Client: Which surface of this DUF3168 domain-containing protein does the nanobody cover?

The target is: MTIFQFGLQSTIYAALNNDSNLTSTLGASVFDDVPENTGYPYVQIGEDQASDFSTKDATGSEVTVEMDIWSRYRGSKEAKEIMDRIHTLLHDSSLTVSGTNLINLRFEFSDLVRDPDGITRHGIMRFRAILLG

The starting nanobody is: QVQLVESGGGVVQPGRSLRLSCAASGFTSGIIDMGWYRQAPGKQRELVARIFIRRRRINYADSVKGRFTISRDNSKNTMYLQMNSLKPEDTAVYYCAALVRGPSGSFTYHWGQGTQVTVSS

Modelled complex:
Amino acid sequence: MTIFQFGLQSTIYAALNNDSNLTSTLGASVFDDVPENTGYPYVQIGEDQASDFSTKDATGSEVTVEMDIWSRYRGSKEAKEIMDRIHTLLHDSSLTVSGTNLINLRFEFSDLVRDPDGITRHGIMRFRAILLG
Amino acid sequence: QVQLVESGGGVVQPGRSLRLSCAASGFTSGIIDMGWYRQAPGKQRELVARIFIRRRRINYADSVKGRFTISRDNSKNTMYLQMNSLKPEDTAVYYCAALVRGPSGSFTYHWGQGTQVTVSS
């Protein structure tokens, strides 16, 4: 993990965890390291993947951030609402990332599948960031 | 196509151990997560253990934590479940499952036919 990746992951965690609509109204806990006996629903922020994106004048990174959304509501509504809120909070957002400049943060894709247990919904979301500086 | 084949089930006495294996073949480069699930007669299928391959994390169901260990051998595309201190409550058909991202970018789960584990007095 580069310094850019650490700063970005921390910034995304804060943006989600400090949002009362996500954490209180929708009731989703947010983790980068999921505790034992975690209740549903919750969001797991995954490891970043980074590649060099340096310009002639600046060091940069292109970083993807994936996250998992876990819901046991009967149906897909809860998971979809959580994913919609995450999209609202992160897509095109102006977040401050320590030690670098966030040029953009953009939604890339999502999917929602039923877990093999037949009741849990598993959402997958990916965002892509360009960091220069 | 991803194919998953479970093995290692059997009948054992309480307190004994078994090791289950899951061999993956076919389009294995699309596998993102793998896990073990179990289903006892008349019950819902439940998660036992899961490996998030790219995220390098492991989750266990509360009922098996400390007794079961999931692992993977990257060179063989094989996942294992070491089951220690088996209890009658662990009796079930055990399924290996994989979350696969297909060429179109869609995610689907695949699972095998299962292997029976019976823990009897």

Consultant: It covers a face of beta strands and the adjoining loops. The binder's CDR2 meets target W70 and the acidic E66 and D68, while CDR3 lies across target F109, D111 and I124. Both, along with the framework, reach the target loop carrying D115 and P116. All structures and binding effects here are computed, not measured.

Client: Round 1 changes the binder's D to Y at position 33 and G to Y at position 105. What happens?

Consultant: Predicted binding is reduced. Binder D33, in CDR1, only grazes target H122, and G105, in CDR3, has no lasting contact. The variant cannot be placed reliably, so contacts do not explain the loss. The starting design remains the reference, meaning the best so far.

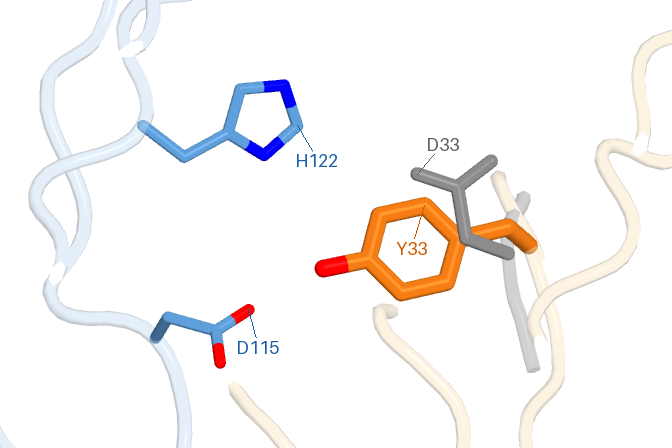
D to Y at position 33 near target D115 and H122, with the old side chain gray, the new one orange and target residues blue. Each close-up shows one of several predicted models, with close polar atoms joined by dashes; the text follows the consensus of the predictions, so the two can differ.

Client: Round 2 pairs D to Y at position 33 with F to Q at position 107.

Consultant: That is predicted to destabilize the complex greatly. Binder F107, in CDR3, rests against target F109, D111 and I124, with a backbone hydrogen bond to D111. Glutamine may suit this largely hydrophobic patch poorly, but there is no dependable structure, and either mutation could contribute.

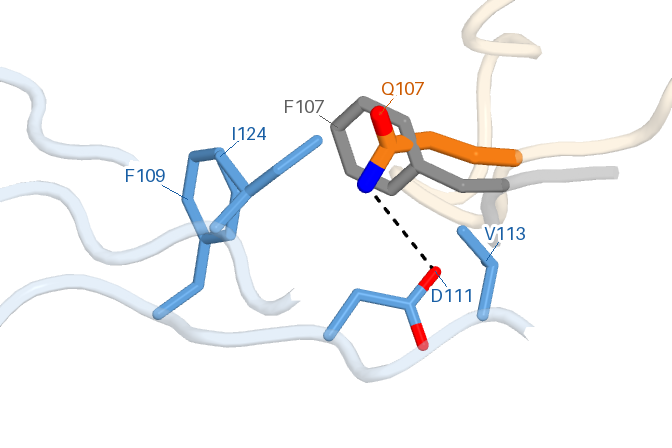
F to Q at position 107, with target F109, D111, V113 and I124.

Client: And round 3, G to Y at position 105 with S to D at position 106?

Consultant: Predicted binding is sharply reduced. Binder S106 lightly touches target D111, so an aspartate might bring two negative charges together. That is only an inference, since the variant's placement is uncertain.

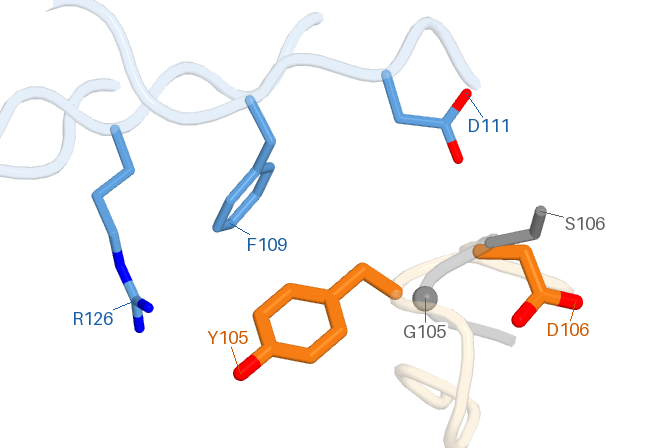
G to Y at position 105 and S to D at position 106, with target F109, D111 and R126.

Client: Round 4 is F to Q at position 107 alone.

Consultant: By itself, it is predicted to destabilize the complex severely. No clear binding arrangement remains. A flexible, polar amide probably cannot replace the phenyl ring against target F109 and I124, which could also account for round 2.

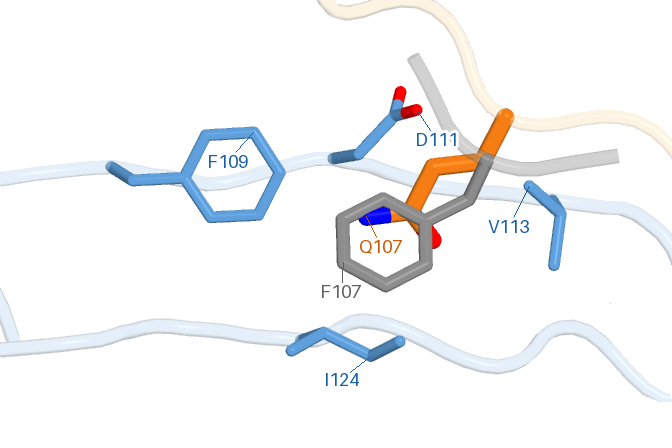
Target F109, D111, V113 and I124 around F to Q at position 107.

Client: What about round 5, R to P at position 57 and F to L at position 107?

Consultant: Predicted binding is much reduced. Binder R57, in CDR2, only brushes target Q44, but proline restricts the backbone. Leucine keeps position 107 hydrophobic while giving up the flat ring. Either could matter, and the new contacts are uncertain.

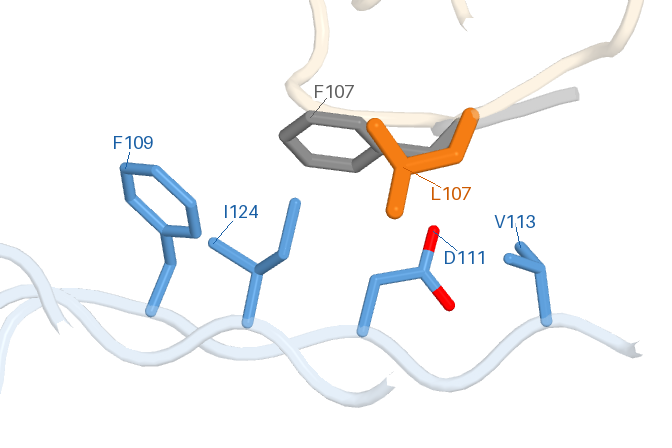
F to L at position 107, beside target F109, D111, V113 and I124.

Client: Round 6 makes F to E at position 52.

Consultant: Predicted binding is improved, and this becomes the reference. Binder F52, in CDR2, lies against target W70, whereas glutamate only skims W70 and Q44. Nearby, binder R55 gains packing against target Q44, and binder R57 now meets target V34 and hydrogen-bonds to Y42.

Binder R54 also loses an unfavorable approach to target R126, although binder K65 gives up its salt bridge to target E36. Removing the ring may let the CDR2 arginines settle better.

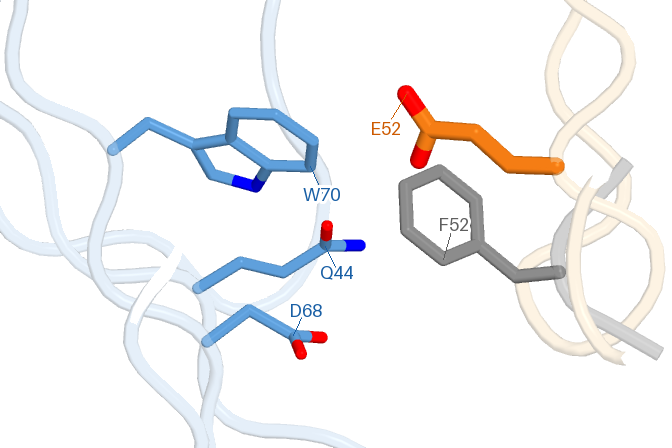
F to E at position 52, with target Q44, D68 and W70.

Client: Round 7 adds R to F at position 57 and F to W at position 107.

Consultant: The pair is predicted to destabilize the complex strongly. Phenylalanine cannot make arginine's side-chain hydrogen bonds, so the link to target Y42 is presumably lost, and tryptophan may be too bulky beside target F109 and I124. No reliable structure settles which matters.

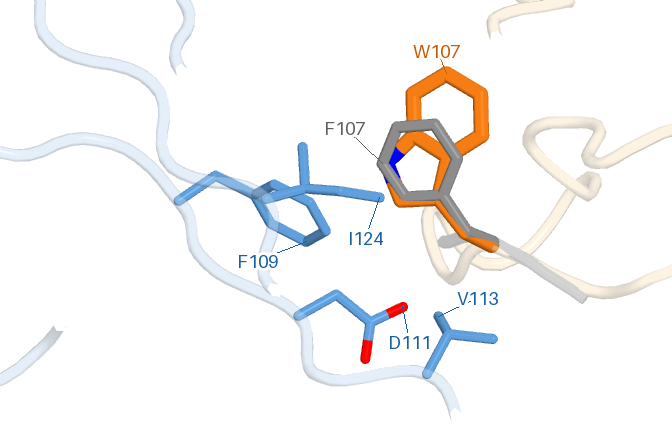
F to W at position 107, near target F109, D111, V113 and I124.

Client: How does round 8 fare, with R to K at position 57 and S to I at position 106?

Consultant: Predicted binding is greatly reduced, with no trustworthy placement. Lysine keeps the charge but may not reproduce arginine's contacts with target V34 and Y42. Isoleucine adds a branched, nonpolar group near target D111. Their effects cannot be separated.

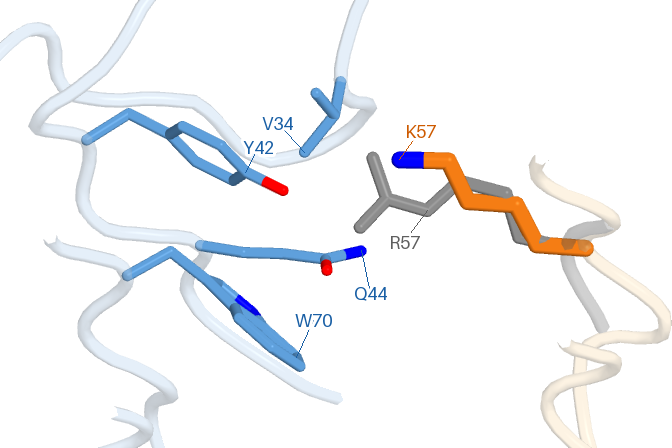
R to K at position 57, overlaid on the earlier design's pose, with target V34, Y42, Q44 and W70.

Client: Round 9 combines R to N at position 55 with Y to H at position 109.

Consultant: Together they are predicted to destabilize the complex markedly. Binder N55 still touches target Q44 but lacks arginine's salt bridge to D68. In CDR3, binder Y109 covers target V113, D115 and P116 and hydrogen-bonds to D115, while the smaller histidine retains only P116. Both losses plausibly count.

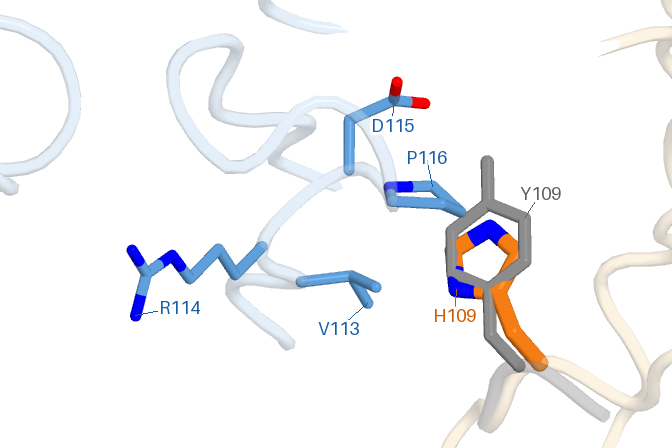
Y to H at position 109, with target V113, R114, D115 and P116.

Client: Round 10 tries F to Q at position 107, now with binder E52 present.

Consultant: Predicted binding is again far reduced, and the variant has no well-defined position. The reference's ring still sits on target F109, D111 and I124, and the CDR2 change apparently cannot compensate for its removal.

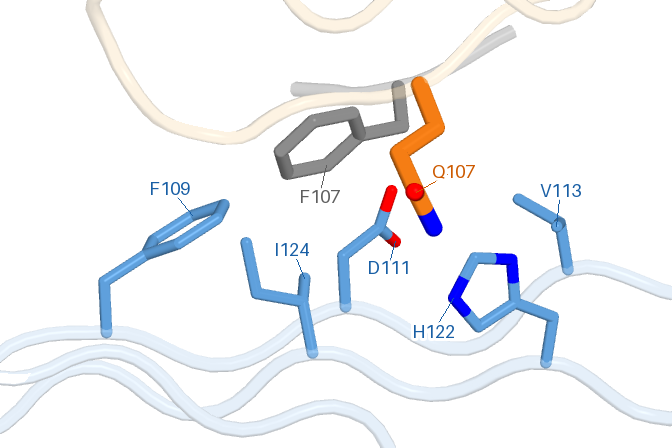
F to Q at position 107, among target F109, D111, V113, H122 and I124.

Client: And R to N at position 55 alone, in round 11?

Consultant: It is predicted to destabilize the complex substantially. Its new contacts are unclear, but short, neutral asparagine cannot form the salt bridge to target D68. This acidic patch seems to need arginine's charge and reach.

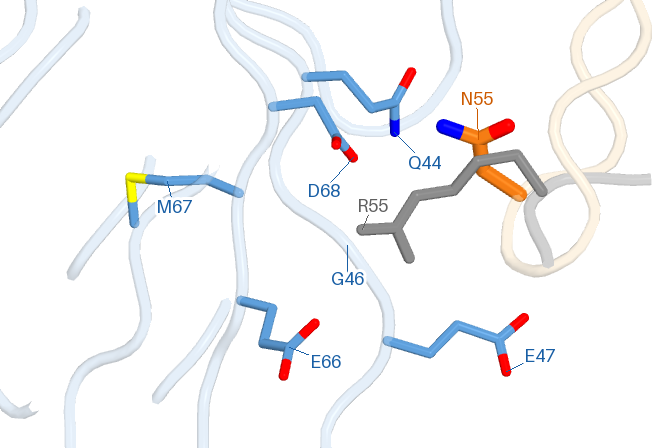
R to N at position 55, with target Q44, E47, E66 and D68.

Client: Round 12 is G to Y at position 105 alone.

Consultant: This is predicted to stabilize the complex, and it joins E52 in the reference. Glycine here hardly reaches target F109, whereas tyrosine packs against it and hydrogen-bonds to target R126. Binder R55 also gains a salt bridge to target E66. Covering F109 probably helps. Rounds 1 and 3 included this mutation, but alongside others and with binder F52 present.

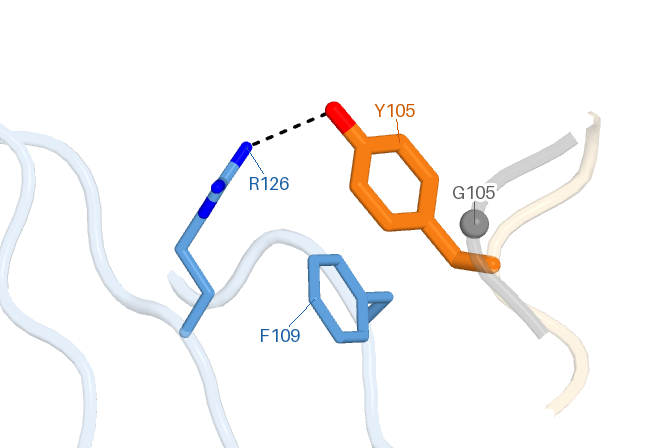
G to Y at position 105, beside target F109 and R126.

Client: Round 13 makes E to S at position 52 and Y to Q at position 105.

Consultant: Predicted binding is improved, so both enter the reference. Binder S52 has no persistent contact. Binder Q105 stays against target F109 without the hydrogen bond to R126, and binder R54 loses its salt bridge to target E66. These contacts do not explain the gain. Removing a negative charge near target D68 might help, but neither mutation is tested alone.

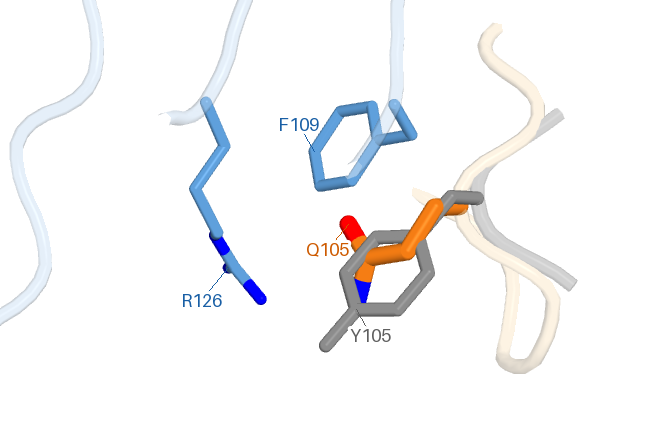
Y to Q at position 105, with target F109 and R126.

Client: What of round 14, R to N at position 50 and R to T at position 55?

Consultant: Predicted binding is heavily reduced. Binder R50, in CDR2, leans on target W70 and pairs with D115, while binder R55 bridges to target E66 and D68. The variant cannot be positioned with confidence, but two short, neutral residues would forfeit those salt bridges.

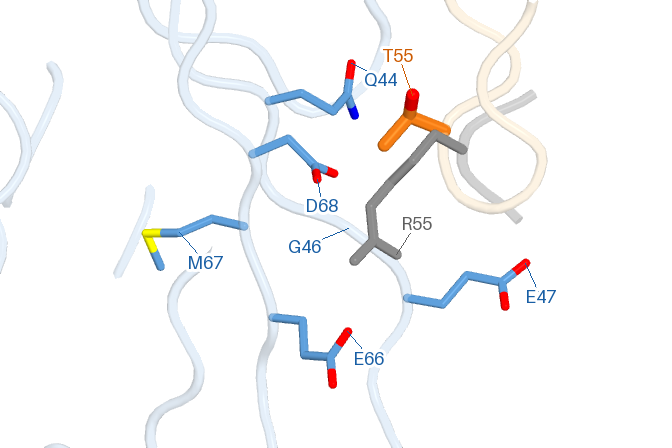
R to T at position 55, near target Q44, E47, E66 and D68.

Client: Round 15 has S to F at position 52 and Q to R at position 105.

Consultant: That is predicted to destabilize the complex greatly. Yet binder F52 regains target W70, and binder R105 keeps target F109 while adding a salt bridge to E108. Binder R54 and R57 gain polar contacts with target E66 and Q44, respectively. The added contacts leave the loss unexplained, though round 6 also disfavors phenylalanine at 52.

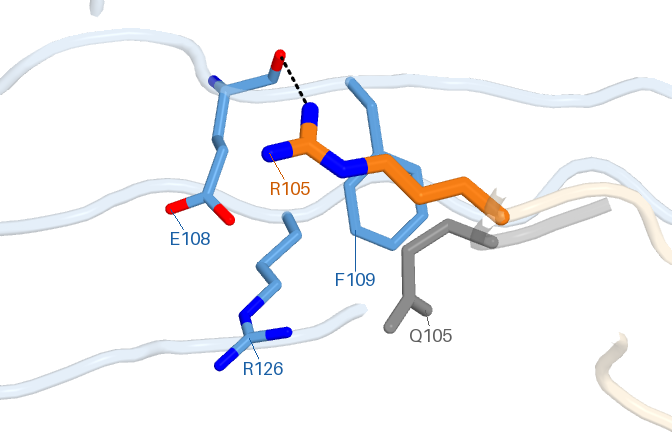
Q to R at position 105, with target E108, F109 and R126.

Client: Round 16 pairs R to S at position 57 with Q to R at position 105.

Consultant: Predicted binding is reduced. Binder S57 loses arginine's packing against target V34 and only grazes Q44. Salt bridges form from binder R105 to target E108 and from binder R54 to target E66. The lost packing may outweigh them, or arginine at 105 may itself be costly.

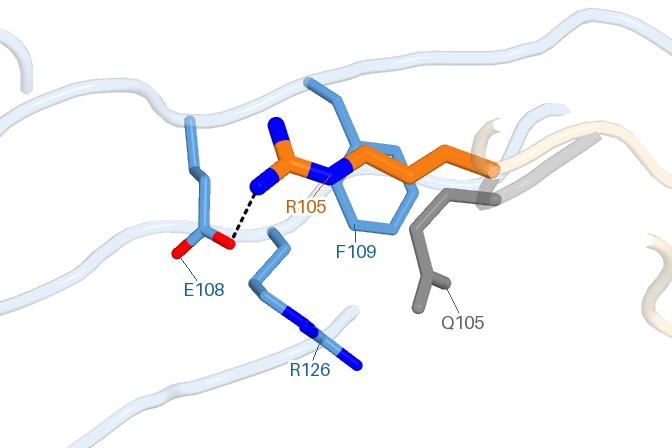
Target E108, F109 and R126 around Q to R at position 105.

Client: And round 17, R to T at position 50 with F to I at position 107?

Consultant: Predicted binding is steeply reduced, with no dependable arrangement. Threonine cannot keep the salt bridge to target D115, and branched isoleucine may fit target F109 and I124 less well than a ring. Either could be responsible.

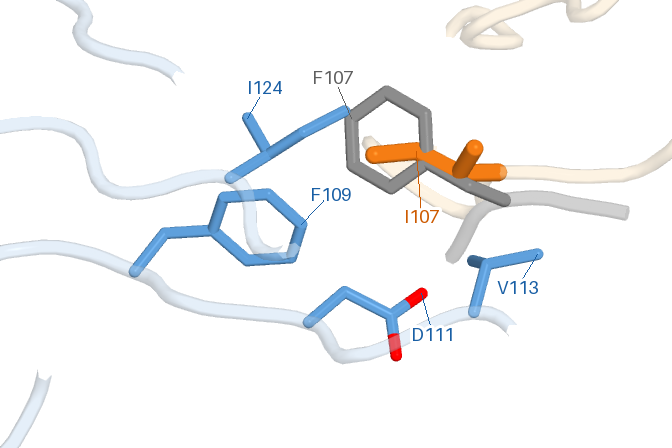
F to I at position 107, with target F109, D111, V113 and I124.

Client: Which design is best overall?

Consultant: The one from round 13, whose predicted binding is greatly improved over the start. It carries F to S at position 52 and G to Q at position 105.

Its sequence is: QVQLVESGGGVVQPGRSLRLSCAASGFTSGIIDMGWYRQAPGKQRELVARISIRRRRINYADSVKGRFTISRDNSKNTMYLQMNSLKPEDTAVYYCAALVRGPSQSFTYHWGQGTQVTVSS

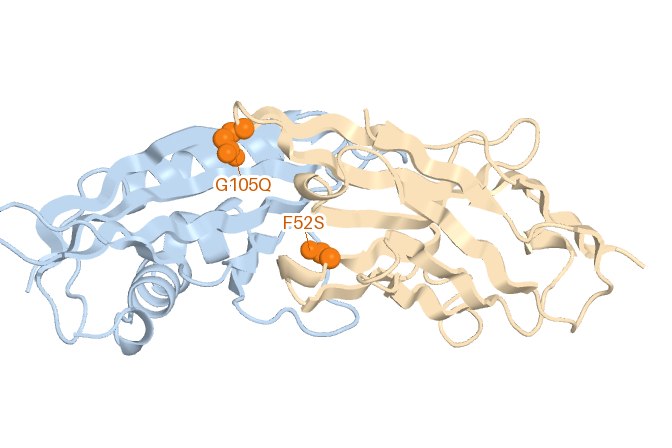
The whole final complex, with the target pale blue, the binder pale orange and the side chains that differ from the start as orange spheres.

Client: What does this target want from a binder?

Consultant: The predictions favor phenylalanine at binder position 107, against target F109 and I124, and arginine at 55, facing target E66 and D68. Single mutations support both. With evidence only from paired mutations, they also favor binder R50 at target W70 and D115, binder R57 at target V34, and binder Y109 on the target's D115 and P116 loop. The binder's framework Y37 and W111 touch that loop too, but are untested.

Binder position 52 fares better with a polar residue such as serine, and 105 with a neutral side chain that reaches target F109. The predictions argue against restoring the ring at 52, replacing the ring at 107, shortening the arginines at 50, 55 and 57, or assuming that an extra salt bridge makes a better design.